# Side-chain replacements in a minibinder for a Pumilibacter phosphatase

The target was a low molecular weight phosphatase family protein from Pumilibacter, possibly a single domain of it.

Target sequence: MAKKRVESKPKKKIVFVCTGNTCRSPMAEFLFRYILSKKRKLSLYDVSSAGLSADEGSPITENAALALKKLGVSVRKKHFSKQLTEKAAQEADLIVCMTAAHASALRQFGAKVKSVGELTGGPDVPDPYGGDLNVYIKTAEYLMYACEDVFAAAQALSDCE

Starting design: QLSAEEVAKRILEAWDELQKEEQEKAEKILKKYAGEKGEEIIREEFKQRRENFEKVVKEILSN

In silico complex, binder last:
């Protein structure tokens, strides 16, 4: 008899990645948590974000938080930027990068590394830093749209166990 | 005495100086991940940031 799989399984770890972890990837994290909550699936996933070059401990930028609020997503003051560690990248089940270039930088971690554009069939998520609130709102709107494709990818992880 | 164009130039030069250290740091980190392609990723992002900020400066000074 083949040994049966463990009946209880740990949460699937989903990590959003940009450069600094103060604009794009925290917006993606909050938006995806919001979408998971609406689908009653939040408890199945461990959602986080990190940066490839973060000054750790920086809060989400004001325009990013305002953009989320404009979309009706509650932002808590608990986000602080984190550097992506090799351990976190290895432990992640899905890594969702804001751009194809970010994904290319992480290709050593294999097929679990995707870009938003790869998942949506649309563009990369451009860096809104330096821009006005409207640039951040447009970025957040695209990320909210992308969350359905991220969710489909996240569900596929459970199916392939 | 200073035209809007001269004010914009000085603001953008100050922006560039402020971004310089962050860009150099990020280039070093991304070079570790992806070599010369990592540095190119950072250069393109900071170019985008500069374009974003330039639009804001021009909008403010056009009023």
């Amino acid at each position: 008899m083949a040994k049966k799989r463990v009946e209880s399984k740990p949460k699937k770890k989903i990590v959003f990645v940009c450069t600094g972890n103060t604009c794009r990837s925290p917006m993606a994290e909050f938006l995806f948590r919001y979408i998971l909550s609406k689908k009653r699936k939040l408890s199945l996933y461990d959602v986080s974000s990190a940066g490839l070059s973060a000054d750790e401990g920086s809060p989400i930028t004001e325009n990013a938080a305002l953009a989320l609020k404009k979309l009706g997503v509650s932002v808590r003051k608990k986000h602080f930027s984190k550097q992506l560690t090799e351990k976190a990248a290895q432990e992640a089940d899905l890594i969702v990068c804001m751009t194809a270039a970010h994904a290319s930088a992480l290709r050593q971690f294999g097929a679990k590394v995707k870009s938003v554009g790869e998942l949506t069939g649309g563009p990369d998520v451009p860096d809104p830093y330096g821009g006005d609130l409207n640039v951040y709102i447009k970025t957040a709107e695209y990320l909210m749209y992308a969350c359905e494709d991220v969710f489909a990818a996240a569900q596929a992880l459970s199916d392939c166990e | 005495q200073l035209s809007a164009e001269e004010v914009a130039k000085r603001i953008l030069e100050a922006w560039d100086e402020l971004q310089k250290e962050e860009q150099e740091k990020a280039e070093k980190i991304l070079k570790k991940y992806a070599g010369e392609k990592g540095e190119e990723i950072i250069r393109e992002e900071f170019k985008q940031r500069r374009e974003n900020f330039e639009k804001v400066v021009k909008e403010i000074l056009s009023n």

The starting design, a 63-residue minibinder, had two helices joined by a loop. Helix 1 and the loop lay against target residues 52–55, with the loop also reaching target Leu84, Ala105 and Leu106. Helix 2 ran past target Thr19, Arg24 and His102 and along the target's 127–132 loop.

All structures and binding outcomes here were predicted by computer, not measured. Each candidate was built from and compared with the working design, the best so far. Replaced residues always belong to the binder.

## 1. Position 56

Alanine went in place of Val56, which had rested on target Gly131. This was predicted to diminish binding. Ala56 only grazed target Gly130, probably being too short to cover the glycine-rich loop.

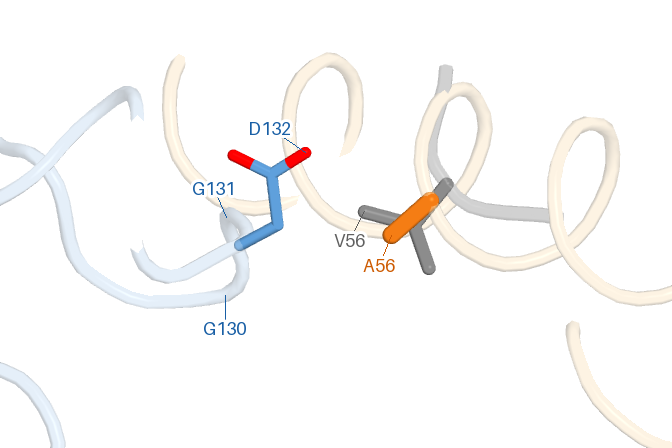
Alanine in place of Val56 beside target Gly130, Gly131 and Asp132, with the old side chain gray, the new one orange and target residues blue. The close-ups each come from a single predicted structure, whose polar contacts are dashed; the description keeps to bonds found in a majority of the models.

## 2. Positions 17, 19 and 29

This candidate had lysine in place of Glu17, methionine in place of Gln19 and arginine in place of Ile29. Glu17 had made no steady contact, Gln19 had brushed target Tyr129, and Ile29 had leaned on target Ser53.

The set was predicted to boost binding and became the working design. Arg29 kept the Ser53 contact, adding a hydrogen bond to the target's Ala54 backbone and a salt bridge to its Asp55. Lys17 and Met19 made no lasting contact, leaving arginine the likeliest contributor.

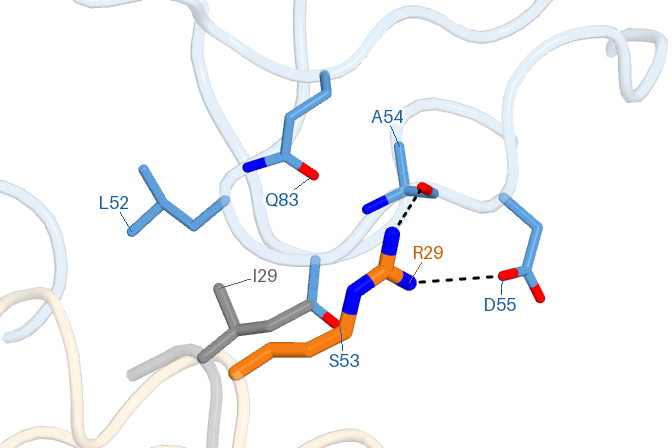
Arginine in place of Ile29, near target Ser53, Ala54 and Asp55.

## 3. Positions 25, 41 and 45

Leucine went in place of both Lys25 and Ile41, and tyrosine in place of Glu45. Lys25 had paired with target Asp55, and Ile41 had rested on target Ala101 and His102. Glu45 had hydrogen-bonded to target Thr19 and His102 and formed a salt bridge with target Arg24.

Predicted binding diminished sharply, and no reliable pose emerged. Losing both charge pairs was a plausible cause.

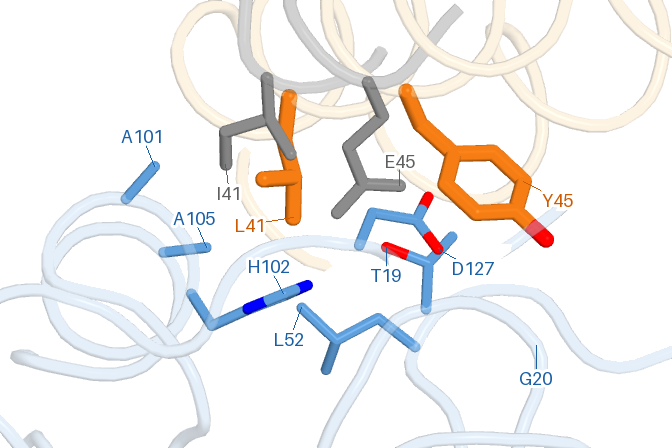
Tyrosine in place of Glu45 and leucine in place of Ile41, near target Thr19, Ala101 and His102.

## 4. Position 29

Isoleucine went in place of Arg29, which had engaged target Ser53, Ala54 and Asp55. The reversal was predicted to diminish binding. Only packing against Ser53 remained, suggesting that arginine's polar contacts had supplied the gain in candidate 2.

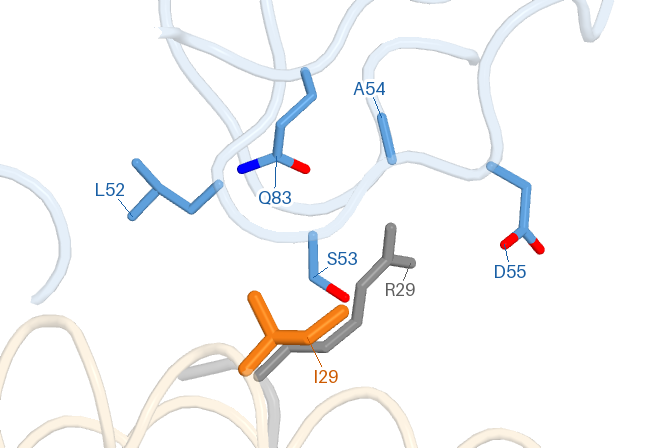
Isoleucine in place of Arg29, beside target Ser53, Ala54 and Asp55.

## 5. Positions 48, 49 and 52

The replacements were glutamate in place of Gln48, glutamine in place of Arg49 and glycine in place of Asn52. Gln48 had skimmed target Pro126 and Asp127, Arg49 had formed a salt bridge with Asp127, and Asn52 had hydrogen-bonded to the backbone of target residues 127–129.

Together they were predicted to diminish binding greatly, leaving the pose uncertain. Polar anchors were removed, and glycine may also have loosened the helix.

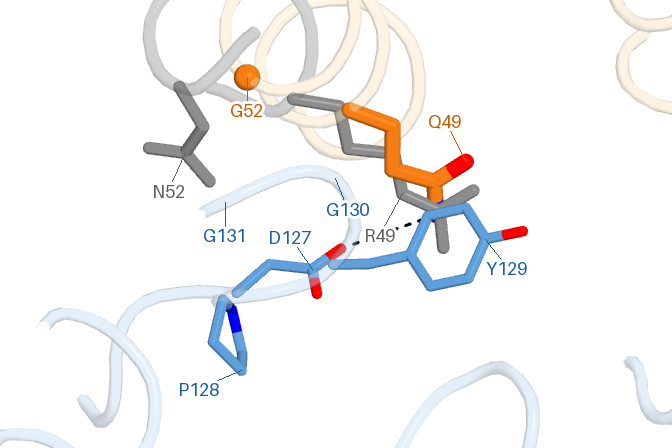
Glycine in place of Asn52 and glutamine in place of Arg49, along target Asp127 to Gly131.

## 6. Position 49

Asparagine went in place of Arg49, which had paired with target Asp127 and lain against target Tyr129. Binding was predicted to diminish. Short, neutral Asn49 still touched Tyr129 but lost the salt bridge, the likely reason.

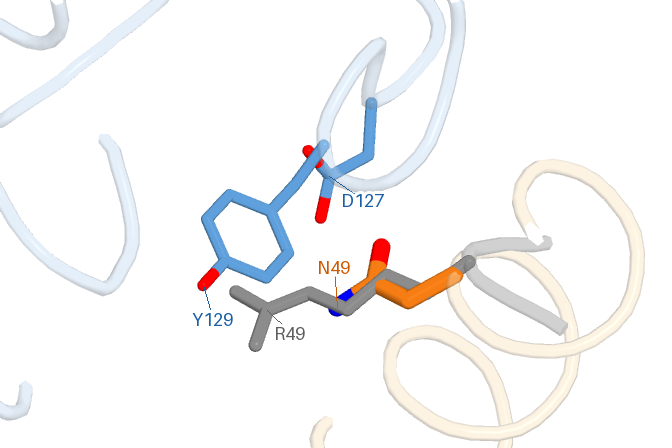
Asparagine in place of Arg49, with target Asp127 and Tyr129.

## 7. Positions 29, 37 and 52

This candidate carried lysine in place of Arg29, isoleucine in place of Lys37 and leucine in place of Asn52. Arg29 had gripped target residues 53–55, Lys37 had sat near the like-charged target Arg107, and Asn52 had bonded to target backbone.

The combination was predicted to diminish binding severely. Ile37 reached target Ser104 and Ala105, but Lys29 missed target Asp55, and binder Lys25 lost its own bridge there. Leucine at 52 touched target Gly130 and Gly131, yet its side chain could form no hydrogen bonds. The polar losses probably outweighed the new packing.

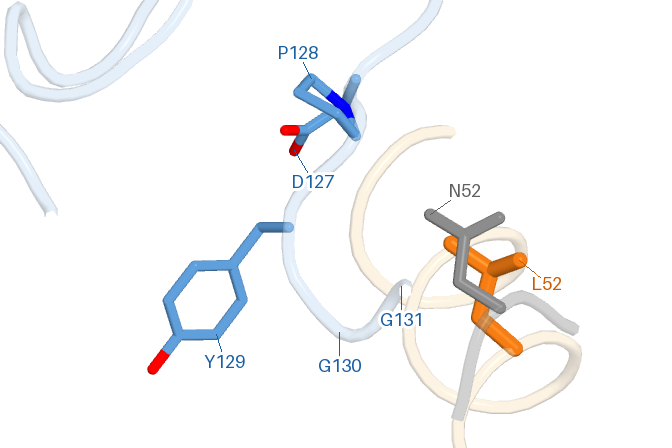
Leucine in place of Asn52, along target Asp127 to Gly131.

## 8. Positions 25, 45 and 48

Arginine went in place of Lys25, alanine in place of Glu45 and methionine in place of Gln48. The old residues had, respectively, paired with target Asp55, bonded to target Thr19, Arg24 and His102, and grazed target Pro126 and Asp127.

Predicted binding diminished steeply, with no dependable pose. Position 25 stayed positive and Gln48 had touched little, so suspicion fell on the missing carboxylate at 45.

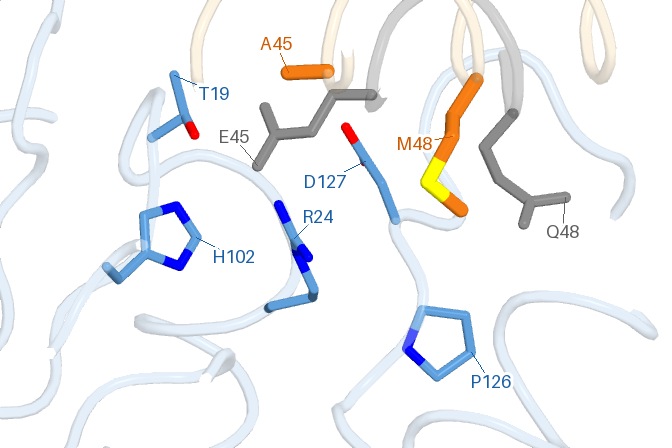
Alanine in place of Glu45 and methionine in place of Gln48, near target Thr19, Arg24, His102 and Asp127.

## 9. Positions 37, 45 and 53

Here phenylalanine stood in place of Lys37, valine in place of Glu45 and tyrosine in place of Phe53. Lys37 had neighbored target Arg107, Glu45 had bonded to its three polar partners, and Phe53 had brushed target Gly130.

The set was predicted to diminish binding heavily and gave no trustworthy pose. Valine could not supply glutamate's bonds, though the new rings may also have contributed.

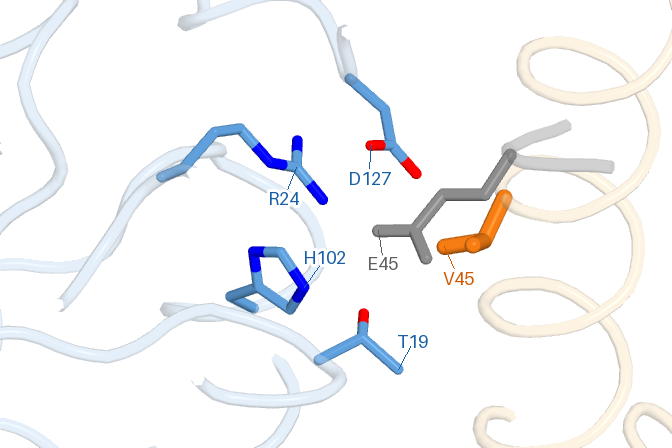
Valine in place of Glu45, near target Thr19, Arg24 and His102.

## 10. Positions 29, 30 and 45

Leucine went in place of Arg29, alanine in place of Leu30 and glutamine in place of Glu45. Arg29 and Leu30 had together covered target residues 52–55, while Glu45 had paired with target Arg24.

A large drop in binding was predicted, and the pose was unresolved. Glutamine kept glutamate's shape without its charge, but the accompanying losses prevented a clean test of that charge.

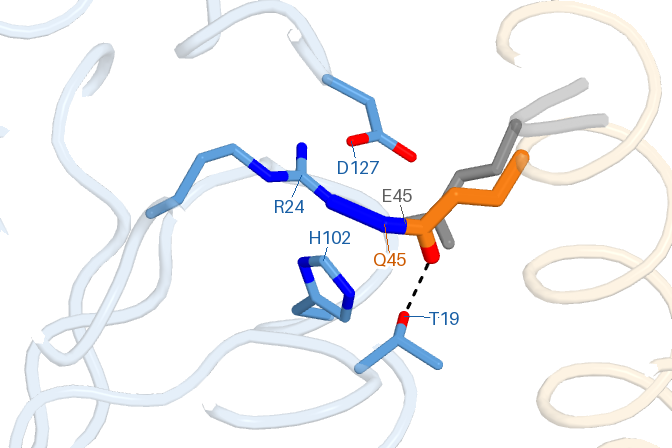
Glutamine in place of Glu45, near target Thr19, Arg24 and His102.

## 11. Position 37

Leucine went in place of Lys37, which had sat near target Arg107. This was predicted to boost binding and was carried forward. Leu37 settled on target Ser104 and Ala105, apparently trading charge repulsion for packing against small side chains.

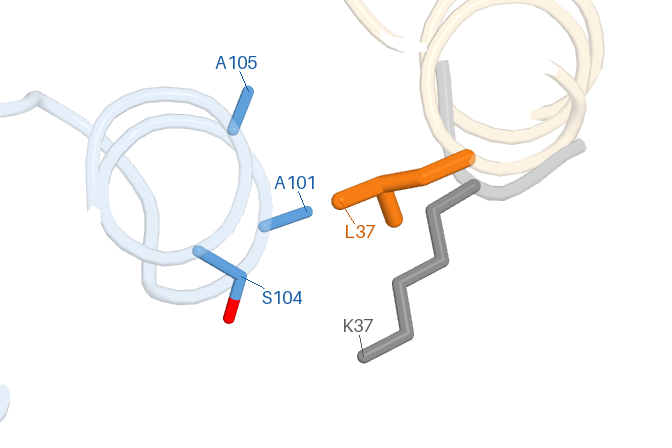
Leucine in place of Lys37, beside target Ala101, Ser104 and Ala105.

## 12. Positions 33, 34 and 42

The candidate had phenylalanine in place of Tyr33, isoleucine in place of Ala34 and leucine in place of Ile42. Tyr33 had touched target Leu52 and Leu106, Ala34 had met target Ala105, and Ile42 had skimmed target Thr19.

Predicted to boost binding, the trio entered the working design. Phe33 lay against target Leu84, Thr85, Glu86 and Phe109, its backbone bonding to target Gln108. Ile34 took over target Leu52, while Leu42 remained marginal. Binder Ala26 and Arg29 gained hydrogen bonds to target Ser53, although the salt bridges to target Asp55 disappeared. Better loop packing probably compensated, but no replacement could be credited individually.

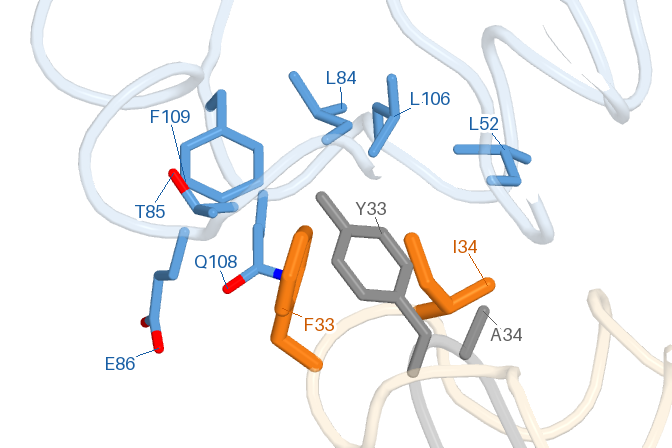
Phenylalanine in place of Tyr33 and isoleucine in place of Ala34, with the old binder laid onto the new pose, near target Leu52, Leu84 and Phe109.

## 13. Positions 31, 41 and 56

Asparagine went in place of Lys31, leucine in place of Ile41 and isoleucine in place of Val56. These had rested, respectively, on target Gln83, on Ala101 and His102, and on Gly131 and Asp132.

Despite their conservative look, the replacements were predicted to diminish binding substantially. Asn31 gained hydrogen bonds and Leu41 kept the same partners, but Ile56 only grazed target Gly130. Binder Arg29 lost a bond to target Ser53, and Asn52 one to target Asp127. These shifts did not fully explain so large a drop.

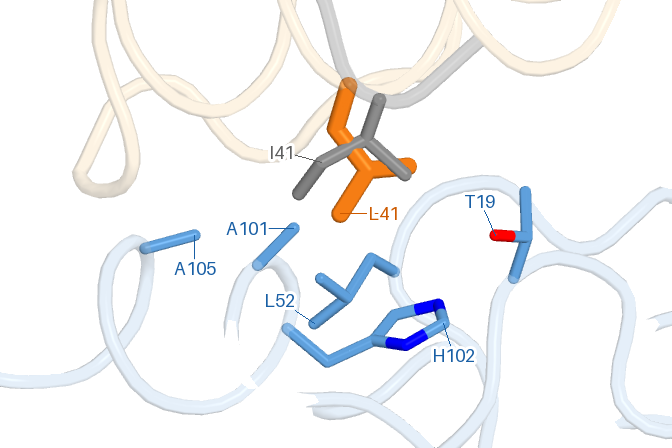
Leucine in place of Ile41, beside target Ala101, His102 and Ala105.

## 14. Position 34

Valine went in place of Ile34, which had packed against target Leu52. Predicted binding was essentially unchanged, and isoleucine stayed. Val34 kept that contact while binder Phe33 picked up target Leu106, so either branched side chain seemed adequate.

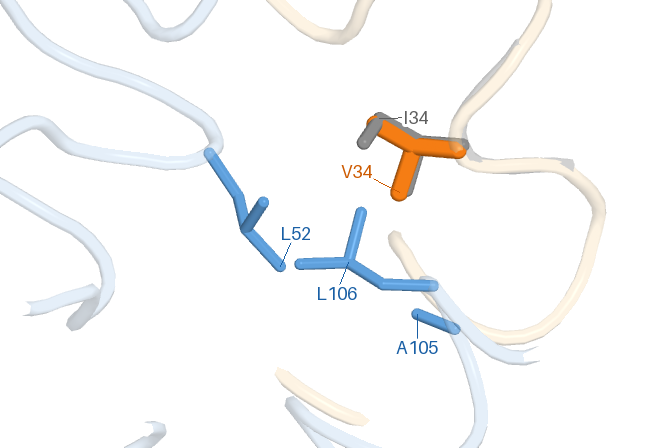
Valine in place of Ile34, near target Leu52, Ala105 and Leu106.

## 15. Positions 48, 52 and 56

Asparagine went in place of Gln48, and histidine in place of both Asn52 and Val56. Gln48 had touched target Asp127, Asn52 had bonded to the loop's backbone, and Val56 had covered target Gly131 and Asp132.

These were predicted to diminish binding. Asn48 and His56 made no steady contact, and His52 merely brushed the target loop, suggesting a poorer fit along this stretch.

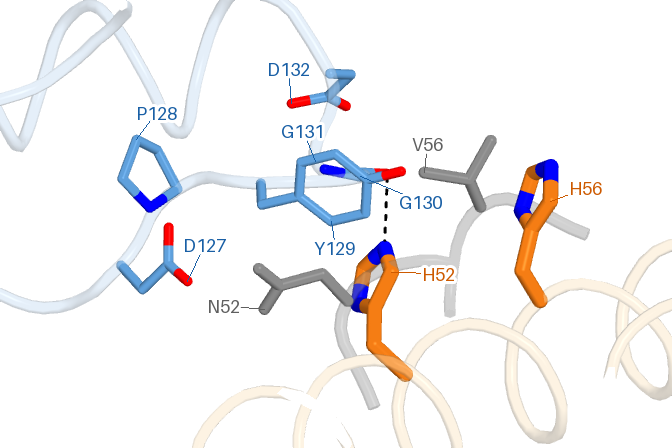
Histidines in place of Asn52 and Val56, along target Asp127 to Asp132.

## 16. Positions 22, 33 and 49

This candidate carried isoleucine in place of Glu22, tyrosine in place of Phe33 and histidine in place of Arg49. Glu22 had lacked steady contacts, Phe33 had lain against target residues 84–86 and Phe109, and Arg49 had paired with target Asp127.

Binding was predicted to diminish considerably. Ile22 made no lasting contact, and Tyr33 hydrogen-bonded to the target's Leu84 backbone instead of packing on Leu84 and Thr85. His49 kept only a hydrogen bond to Asp127 and its contact with target Tyr129. As in candidate 6, the lost salt bridge probably contributed.

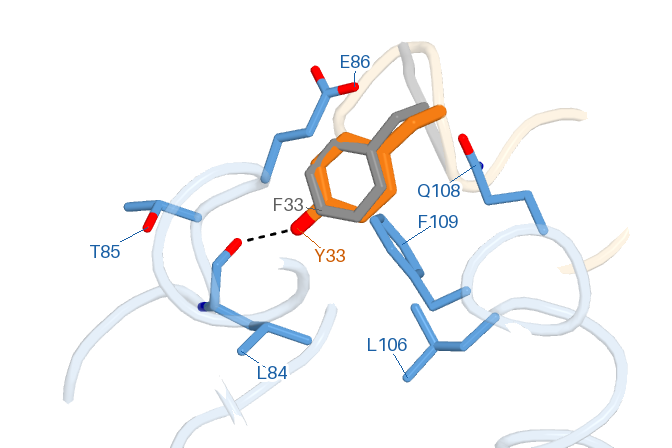
Tyrosine in place of Phe33, near target Leu84, Glu86, Leu106 and Phe109.

## The final design

Candidate 12 was the best overall, with a confidently modelled interface and far better predicted binding than the start. It carried Lys17, Met19, Arg29, Phe33, Ile34, Leu37 and Leu42.

Final sequence: QLSAEEVAKRILEAWDKLMKEEQEKAEKRLKKFIGELGEEILREEFKQRRENFEKVVKEILSN

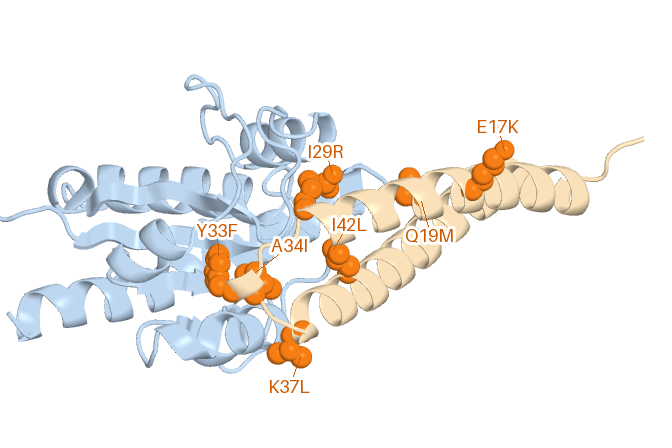
The final complex, with the target pale blue, the binder pale orange and side chains differing from the start as orange spheres.

## What the predictions favor for this target

The predictions favored polar anchors beside a hydrophobic patch. Single replacements supported arginine at binder position 29, against target residues 53–55, and at 49, opposite target Asp127. They also supported leucine over lysine at 37 and valine over alanine at 56. Position 34 accepted isoleucine or valine against target Leu52, while phenylalanine at 33, near target Leu84 and Phe109, had support only in combination.

Binder Glu45 and Asn52 appeared worth preserving, though neither was replaced alone. Every candidate lacking Glu45, the partner of target Thr19, Arg24 and His102, lost a reliable pose. Every candidate lacking Asn52, whose amide met the target's 127–129 backbone, fared worse.

The predictions argued against positive charge near target Arg107, against disturbing the close fit along the glycine-rich loop, and against swapping these polar anchors for hydrophobic or shorter side chains.